# A nanobody against the helical face of GhoS

A glycine set in a helix leaves a shallow hollow where a side chain would otherwise stand. One such glycine, flanked by alanine, leucine and charged residues, lay at the center of the site studied here on the endoribonuclease GhoS of Gammaproteobacteria.

Target sequence: MSSGEIARYVVTVKVHEDSLTELNEINNHLTRGGFLLTMTDGDGDGNLHELGTHTYGLVSTLSEDEVKALATGLVESATGKEPQVEVTSWENWQKQQQ

Starting nanobody (VHH): EVQLLESGGGEVQPGGSLRLSCAASGFISNVVLKSWYRQAPGKQREWVSTIYRQGGTSYAESVKGRFTISRDNAKNTLYLQMSSLRAEDTAVYYCATISLEEDDDGAYLPRYWGQGTLVTVKP

The predicted pose of the binder on its target:
Amino acid sequence: MSSGEIARYVVTVKVHEDSLTELNEINNHLTRGGFLLTMTDGDGDGNLHELGTHTYGLVSTLSEDEVKALATGLVESATGKEPQVEVTSWENWQKQQQ
Amino acid sequence: EVQLLESGGGEVQPGGSLRLSCAASGFISNVVLKSWYRQAPGKQREWVSTIYRQGGTSYAESVKGRFTISRDNAKNTLYLQMSSLRAEDTAVYYCATISLEEDDDGAYLPRYWGQGTLVTVKP
Repeated sequence: MSSGEIARYVVTVKVHEDSLTELNEINNHLTRGGFLLTMTDGDGDGNLHELGTHTYGLVSTLSEDEVKALATGLVESATGKEPQVEVTSWENWQKQQQ
Repeated sequence: EVQLLESGGGEVQPGGSLRLSCAASGFISNVVLKSWYRQAPGKQREWVSTIYRQGGTSYAESVKGRFTISRDNAKNTLYLQMSSLRAEDTAVYYCATISLEEDDDGAYLPRYWGQGTLVTVKP
């Protein structure tokens, strides 16, 4: 659990049978909430990674539970549907991609 | 201007129950979620529970099964029913809302906070 220090998260969102219009609204709501479509290695000087569809980054002092709640609320506001939201650390996510 | 005011705090014995309320006044458009937080002496504020616009709820692991978040939209009031209280639940409890609002620079997500209400669980 974060103790108020900055952490990097990857958030994946699944919404049943979402449309392109709904995906655009999800992107709009999450990016306005500070979520990112890309992440960088290290201190922000490293390689830029596109995260793919339905996958977002967040650099924040929020705890994992708070990040999950914020993403859930923003996606519900965009679609009116309850999403499935998974949160992992940036570091763990990168290990899984290799 | 938006104001959130918590009430219902007090002293309680271990194992006891309290119900906190948070009354909102003023206009808040397009509320995305409402939450309870708490801050124990010498600690960082921690998230407790959230209720979403469509009524779904989520809870911190430390309070699951003991606390219930609810709301009364007609009274514009958020509640936290706390039961099986323990010494580690002693804290100032805050309500908060996140709204999707729009200004000259476009949409943004302000968070509004209440003043807090003290819950003390006697040792």

Every interface was modelled, and every effect on binding was calculated from those models rather than measured. Numbering is sequential along each chain, not by an antibody scheme. All mutations were in the nanobody, and each variant was built on and compared with the incumbent, the best design so far.

## L33F/R53F

L33 in CDR1 grazed target A69, L70 and the central glycine, G73, while R53 in CDR2 made a backbone hydrogen bond to target E76. The double phenylalanine variant was predicted to bind far worse. It could not be placed reliably; either ring may have crowded the helix.

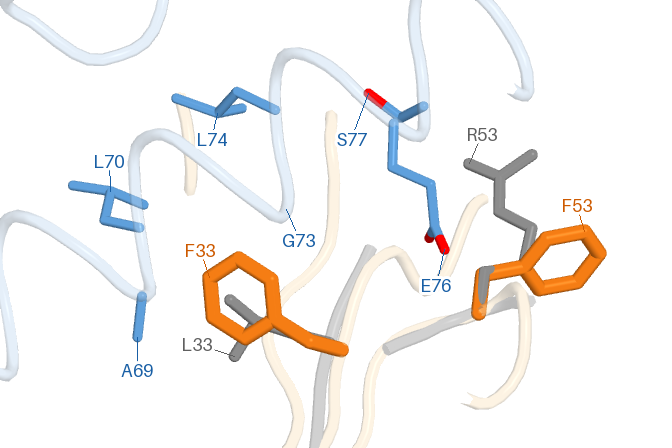
L33F/R53F overlaid on the incumbent's pose near target A69, L70, G73 and E76, with old side chains gray, new ones orange and target residues blue. In every panel, a dashed line is a polar contact in that particular model; some don't hold up in repeat predictions, and the text doesn't count them.

## R53Y/R111F

R53, bonded to target E76, was mutated along with CDR3 residue R111, which brushed target L62. Computed binding went down. The binding mode was uncertain, and neither mutation could be singled out.

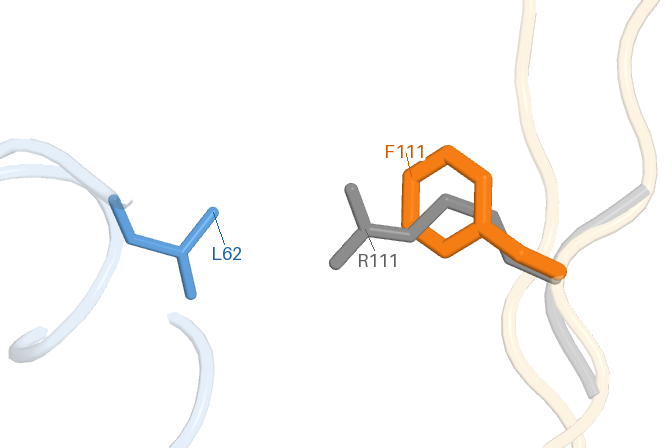
R111F beside target L62, overlaid on the incumbent's pose.

## Q54L

Q54 in CDR2 lay against target E76 and made a backbone hydrogen bond to it. Leucine was favored by the calculation, and this variant became the incumbent. L54 kept both interactions and also reached target K81. Glutamate and lysine carry their charges on hydrocarbon stems, which probably suited a nonpolar neighbor.

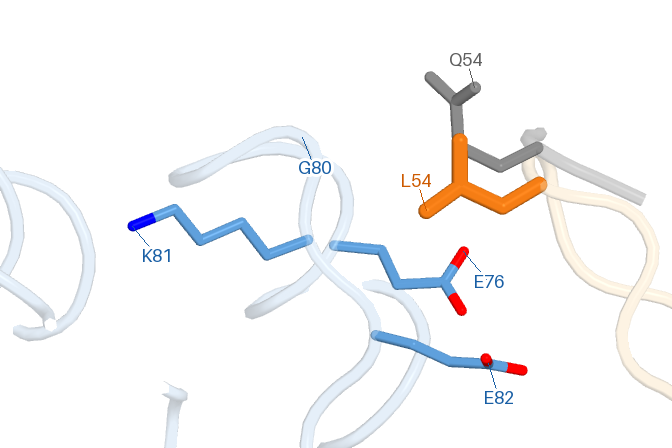
Q54L among target E76, G80, K81 and E82.

## L54P

L54, resting on target E76 and K81, was changed to proline. The mutation was predicted to be strongly deleterious, and no dependable pose emerged. Proline lacks an amide hydrogen and restricts the main chain, so it may have disrupted the backbone bond to E76.

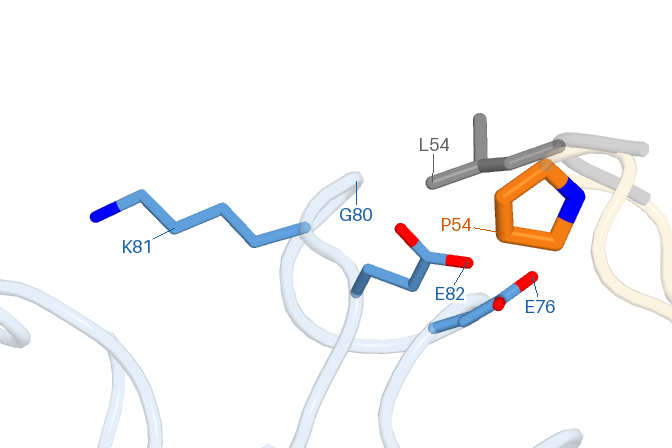
L54P overlaid on the incumbent's pose near target E76 and K81.

## A107I/L109N

In CDR3, A107 contacted target R32, and L109 covered target G33 and L74. Replacing both left computed binding about the same. I107 only skimmed R32 and N109 had no lasting partner, suggesting that the original contacts contributed little. The pair was not retained.

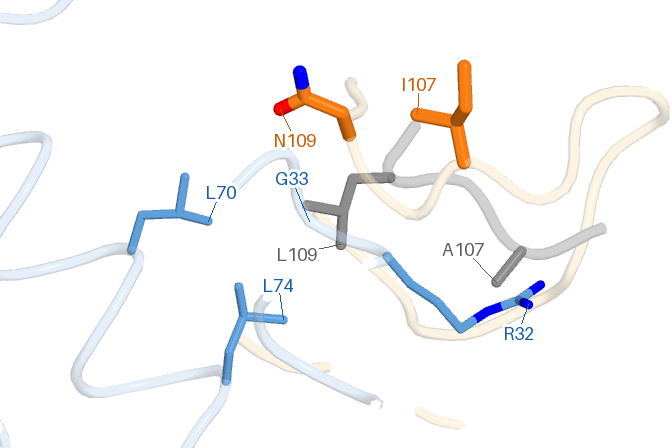
A107I/L109N with target R32, G33, L70 and L74.

## L54K

Lysine replaced the leucine lying across target E76 and K81. Computed binding fell sharply. K54 preserved the backbone bond and packing with E76, but touched target G80 instead of K81 and formed no salt bridge. A positive charge beside K81 was probably a poor exchange for nonpolar contact.

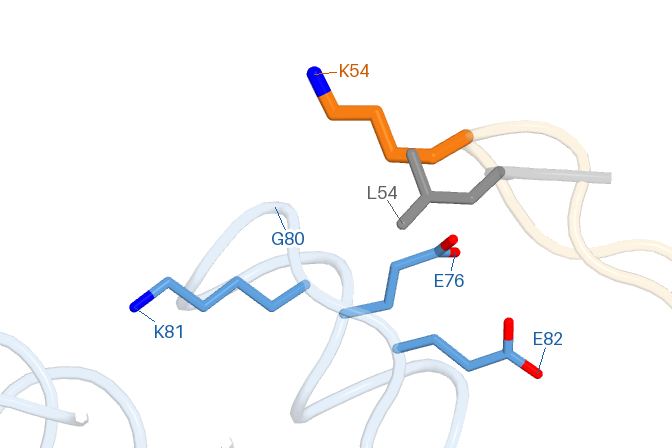
L54K with target E76, G80 and K81.

## L100F

L100 in CDR3 leaned on target H29. Phenylalanine was predicted to be neutral, and leucine stayed. The ring reached target R32 as well as H29, but the wider contact brought no evident benefit.

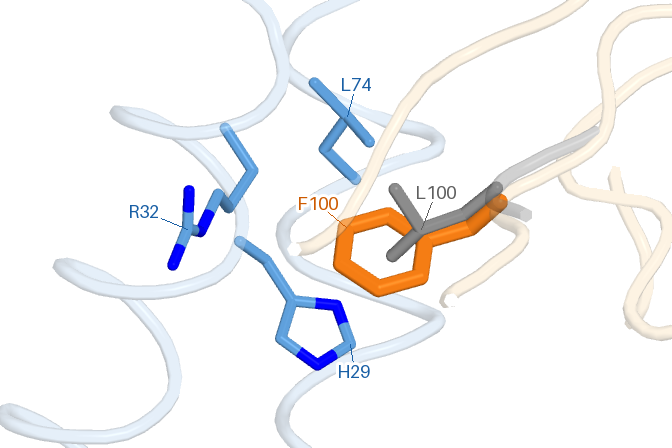
L100F beside target H29, R32 and L74.

## L100M/A107G

L100 and A107 met target H29 and R32, respectively. The variant was superior by the score, and both mutations were carried forward. M100 spanned H29 and R32, G107 scarcely reached R32, and nanobody L109 lost its packing with target G33. A flexible methionine may have fitted better, or glycine may have relaxed the loop; their effects were not separated.

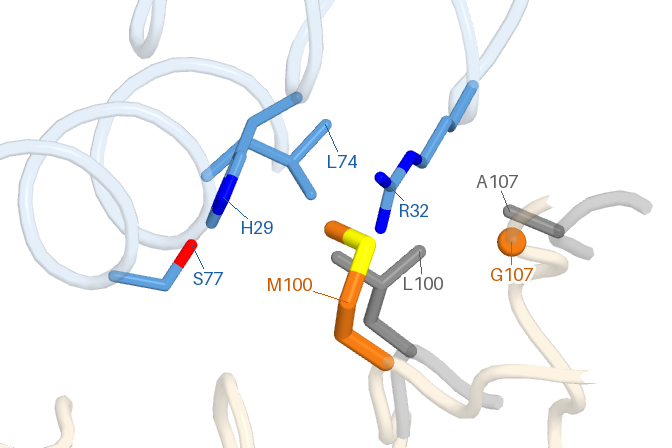
L100M/A107G with target H29, R32, L74 and S77.

## V32N/L54K

Nanobody V32 in CDR1 sat against target G73 and L74, and L54 against target E76 and K81. The calculation strongly disfavored this pair and gave no trustworthy pose. L54K had been very damaging alone, so the cost of asparagine remained unknown.

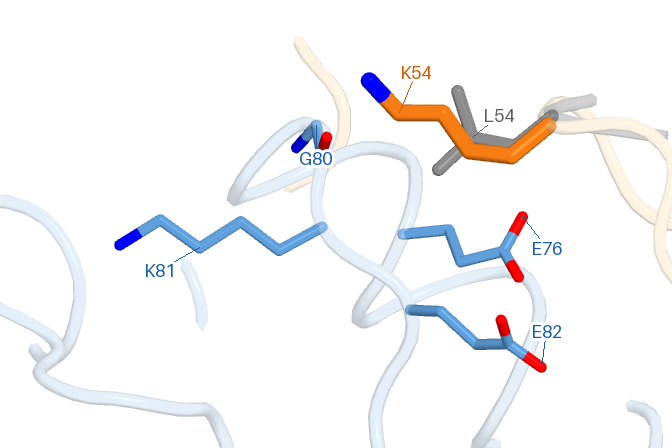
L54K overlaid on the incumbent's pose near target E76 and K81.

## Y52M

Y52 in CDR2 lay over target A69, T72 and G73. With methionine, the nanobody was predicted to bind worse. M52 retained A69 and T72 but lost G73, although nanobody L33 gained packing with target A69 and L70, and R53 with target E76. A broad ring probably covered the glycine hollow better than a narrow chain.

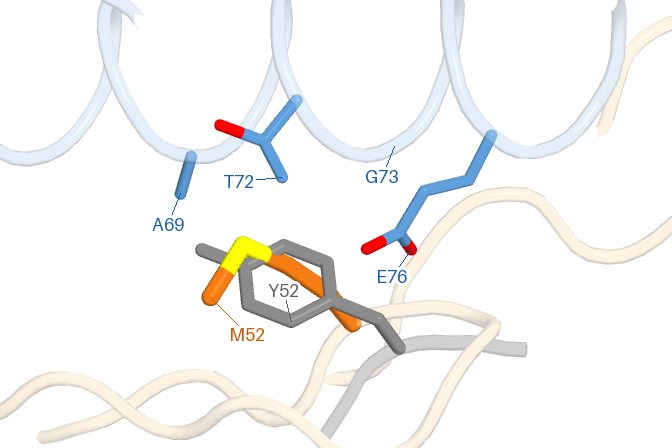
Y52M over target A69, T72, G73 and E76.

## V32T/T50V

V32 contacted target G73 and L74, while T50 in CDR2 rested on target A69. The variant was far inferior by the score. T32 held no persistent contact and V50 only grazed A69, though nanobody L33 now met target L70 and M100 met L74. Threonine resembles valine in shape, so its hydroxyl may have been unwelcome on this nonpolar patch, but V32T was not tested alone.

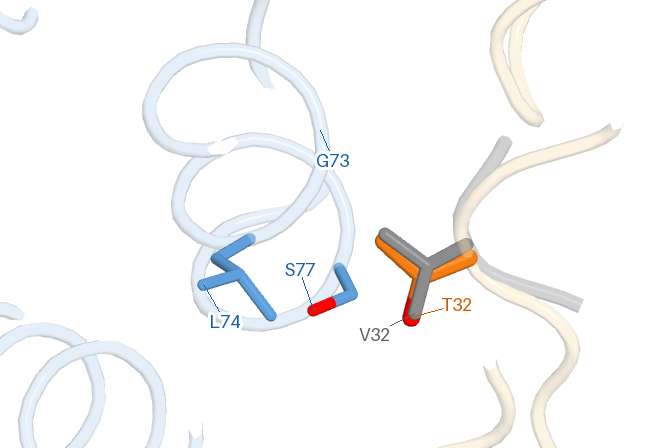
V32T near target G73, L74 and S77.

## V31I

V31 in CDR1 had no consistent contact with the target. Isoleucine made little difference to computed binding and was not adopted. It too lacked a target partner.

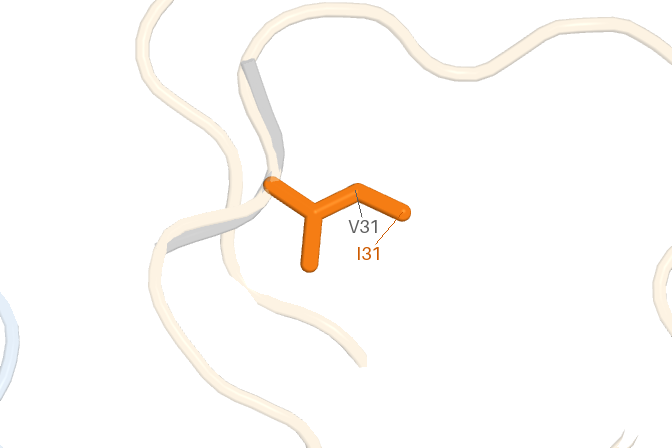
V31I, with no target residue close enough to be drawn.

## Y52H

The tyrosine covering target A69, T72 and G73 became histidine. Predicted binding dropped steeply, and the pose was unresolved. Aromaticity alone apparently did not suffice when the ring was smaller and more polar.

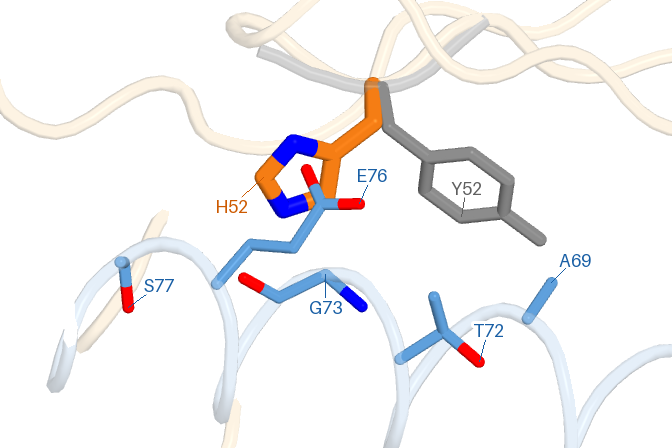
Y52H overlaid on the incumbent's pose near target A69, T72 and G73.

## I98L/R111Q

In CDR3, I98 lightly touched target L70, and R111 by now had no regular partner. The pair was predicted to be beneficial and entered the incumbent. L98 still only brushed L70, and Q111 remained free. Elsewhere, nanobody L109 gained packing with target R32, while framework Y37 lost its packing with target E66. These contacts did not explain the improvement.

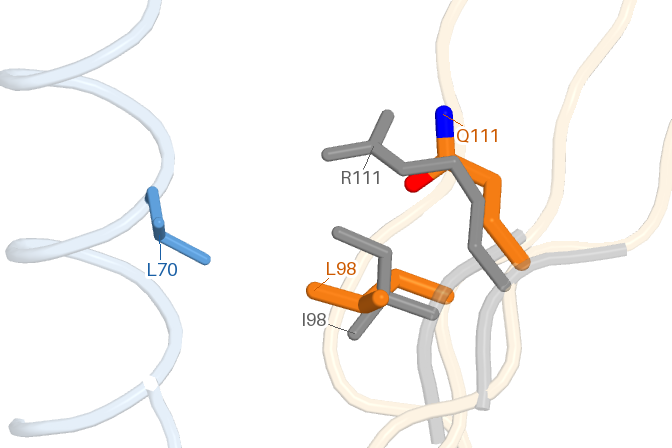
I98L/R111Q with target L70.

## L33K/Y108N

L33 skimmed target A69, L70 and G73, whereas Y108 in CDR3 made no stable target contact. This variant was predicted to bind much worse and had no reliable placement. A charge near the nonpolar helix face was a plausible cause, though losing the tyrosine might also have altered CDR3.

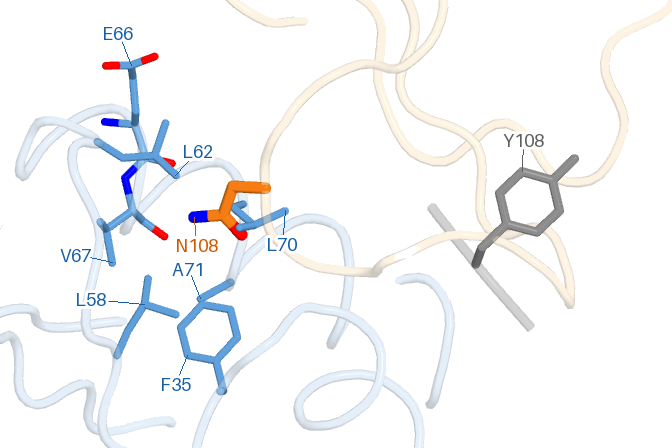
Y108N overlaid on the incumbent's pose near target F35, L62, E66 and L70.

## L33M/T50V

L33, just reaching target A69, L70 and G73, was mutated with T50, which lay on A69. The calculation showed no clear preference, and the incumbent stood. M33 settled against A69 and L70 while V50 loosened from A69, so a gain may have offset a loss. The tolerance of T50V here pointed toward V32T as the earlier liability.

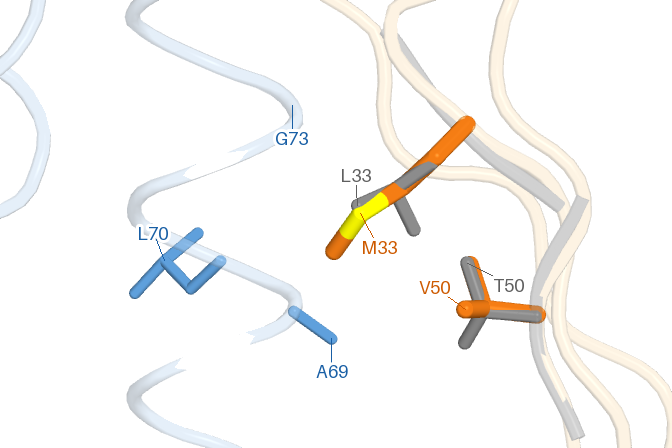
L33M/T50V with target A69, L70 and G73.

## L54G/M100L

L54 contacted target E76 and K81, and M100 target H29 and R32. Computed binding went down by a wide margin. G54 kept only the backbone bond, while L100 held both partners and added target L74. Nanobody V32, W47 and Y52 gained helix contacts, but T50 left target A69, and target R32 lost both its packing with L109 and its salt bridge with E102. Since leucine had occupied position 100 in earlier incumbents, removing the side chain at 54 was the likelier cause.

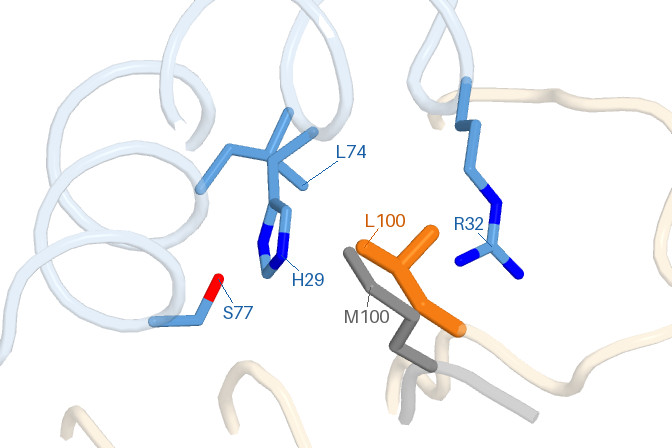
M100L beside target H29, R32, L74 and S77.

## E102D

E102 in CDR3 formed a salt bridge with target R32. Shortening it to aspartate was predicted to be neutral, so glutamate remained. D102 made the same bridge, suggesting that either length could reach the arginine.

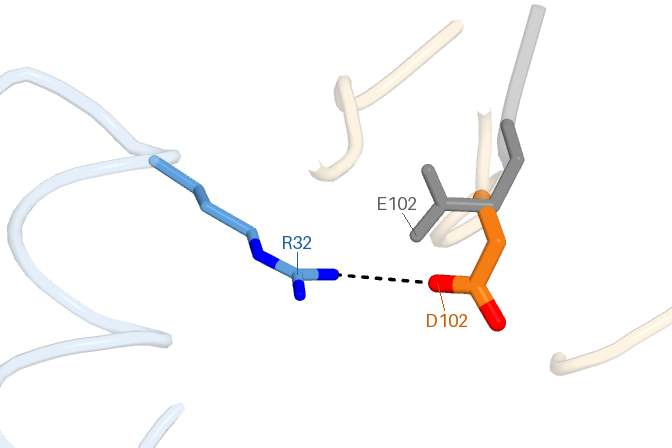
E102D with target R32.

## L54R/M100Q

Polar residues replaced L54, on target E76 and K81, and M100, on target H29 and R32. The variant was heavily disfavored by the calculation, with no convincing pose. Arginine may have shared lysine's difficulty beside K81, although glutamine could also have contributed.

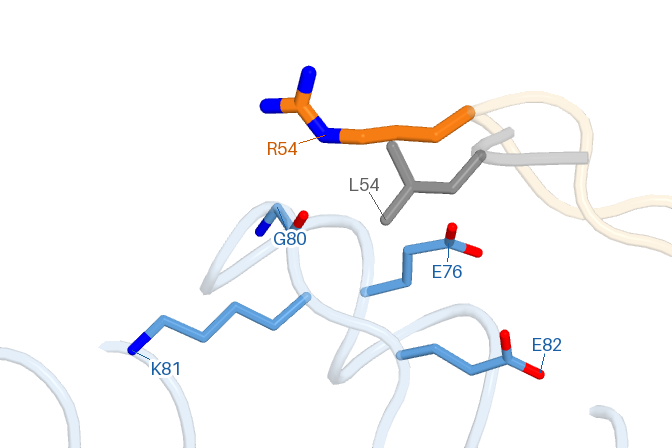
L54R overlaid on the incumbent's pose near target E76, G80 and K81.

## The resulting design and the site's preferences

The best design carried Q54L, L100M/A107G and I98L/R111Q. It had a confidently modelled interface and was predicted to bind far better than the start.

Final sequence: EVQLLESGGGEVQPGGSLRLSCAASGFISNVVLKSWYRQAPGKQREWVSTIYRLGGTSYAESVKGRFTISRDNAKNTLYLQMSSLRAEDTAVYYCATLSMEEDDDGGYLPQYWGQGTLVTVKP

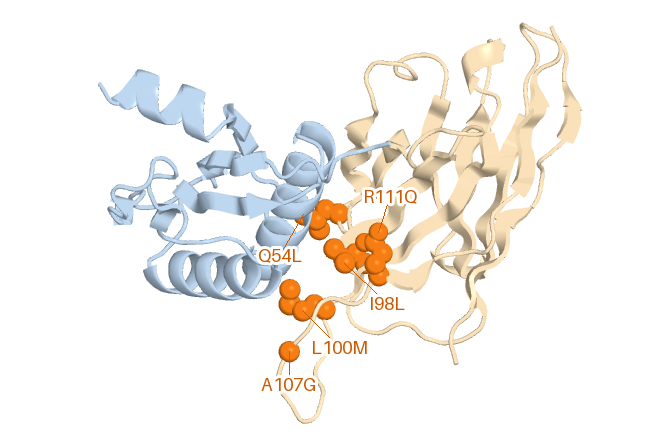
The final complex, with the target pale blue, the nanobody pale orange and side chains that differ from the start as orange spheres.

The predictions favored close, largely nonpolar coverage of the helix around target G73: a broad tyrosine ring at nanobody position 52 and, on evidence from paired mutations, valine at 32. Beside these, they favored backbone hydrogen bonds from positions 53 and 54 to target E76, with leucine at 54 lying across E76 and K81. Framework Y37 and Q44 hydrogen-bonded to target E66 and S2, and W47 covered target D65 and E66, but none was varied.

CDR3 appeared more permissive around target H29 and R32, accepting several hydrophobic residues at 100 and either acid at 102. The predictions argued against proline or lysine at 54 and methionine or histidine at 52. Less certainly, because the mutations came in pairs, they also disfavored glycine or arginine at 54, polar residues at 32, phenylalanine or lysine at 33, and aromatic rings at 53.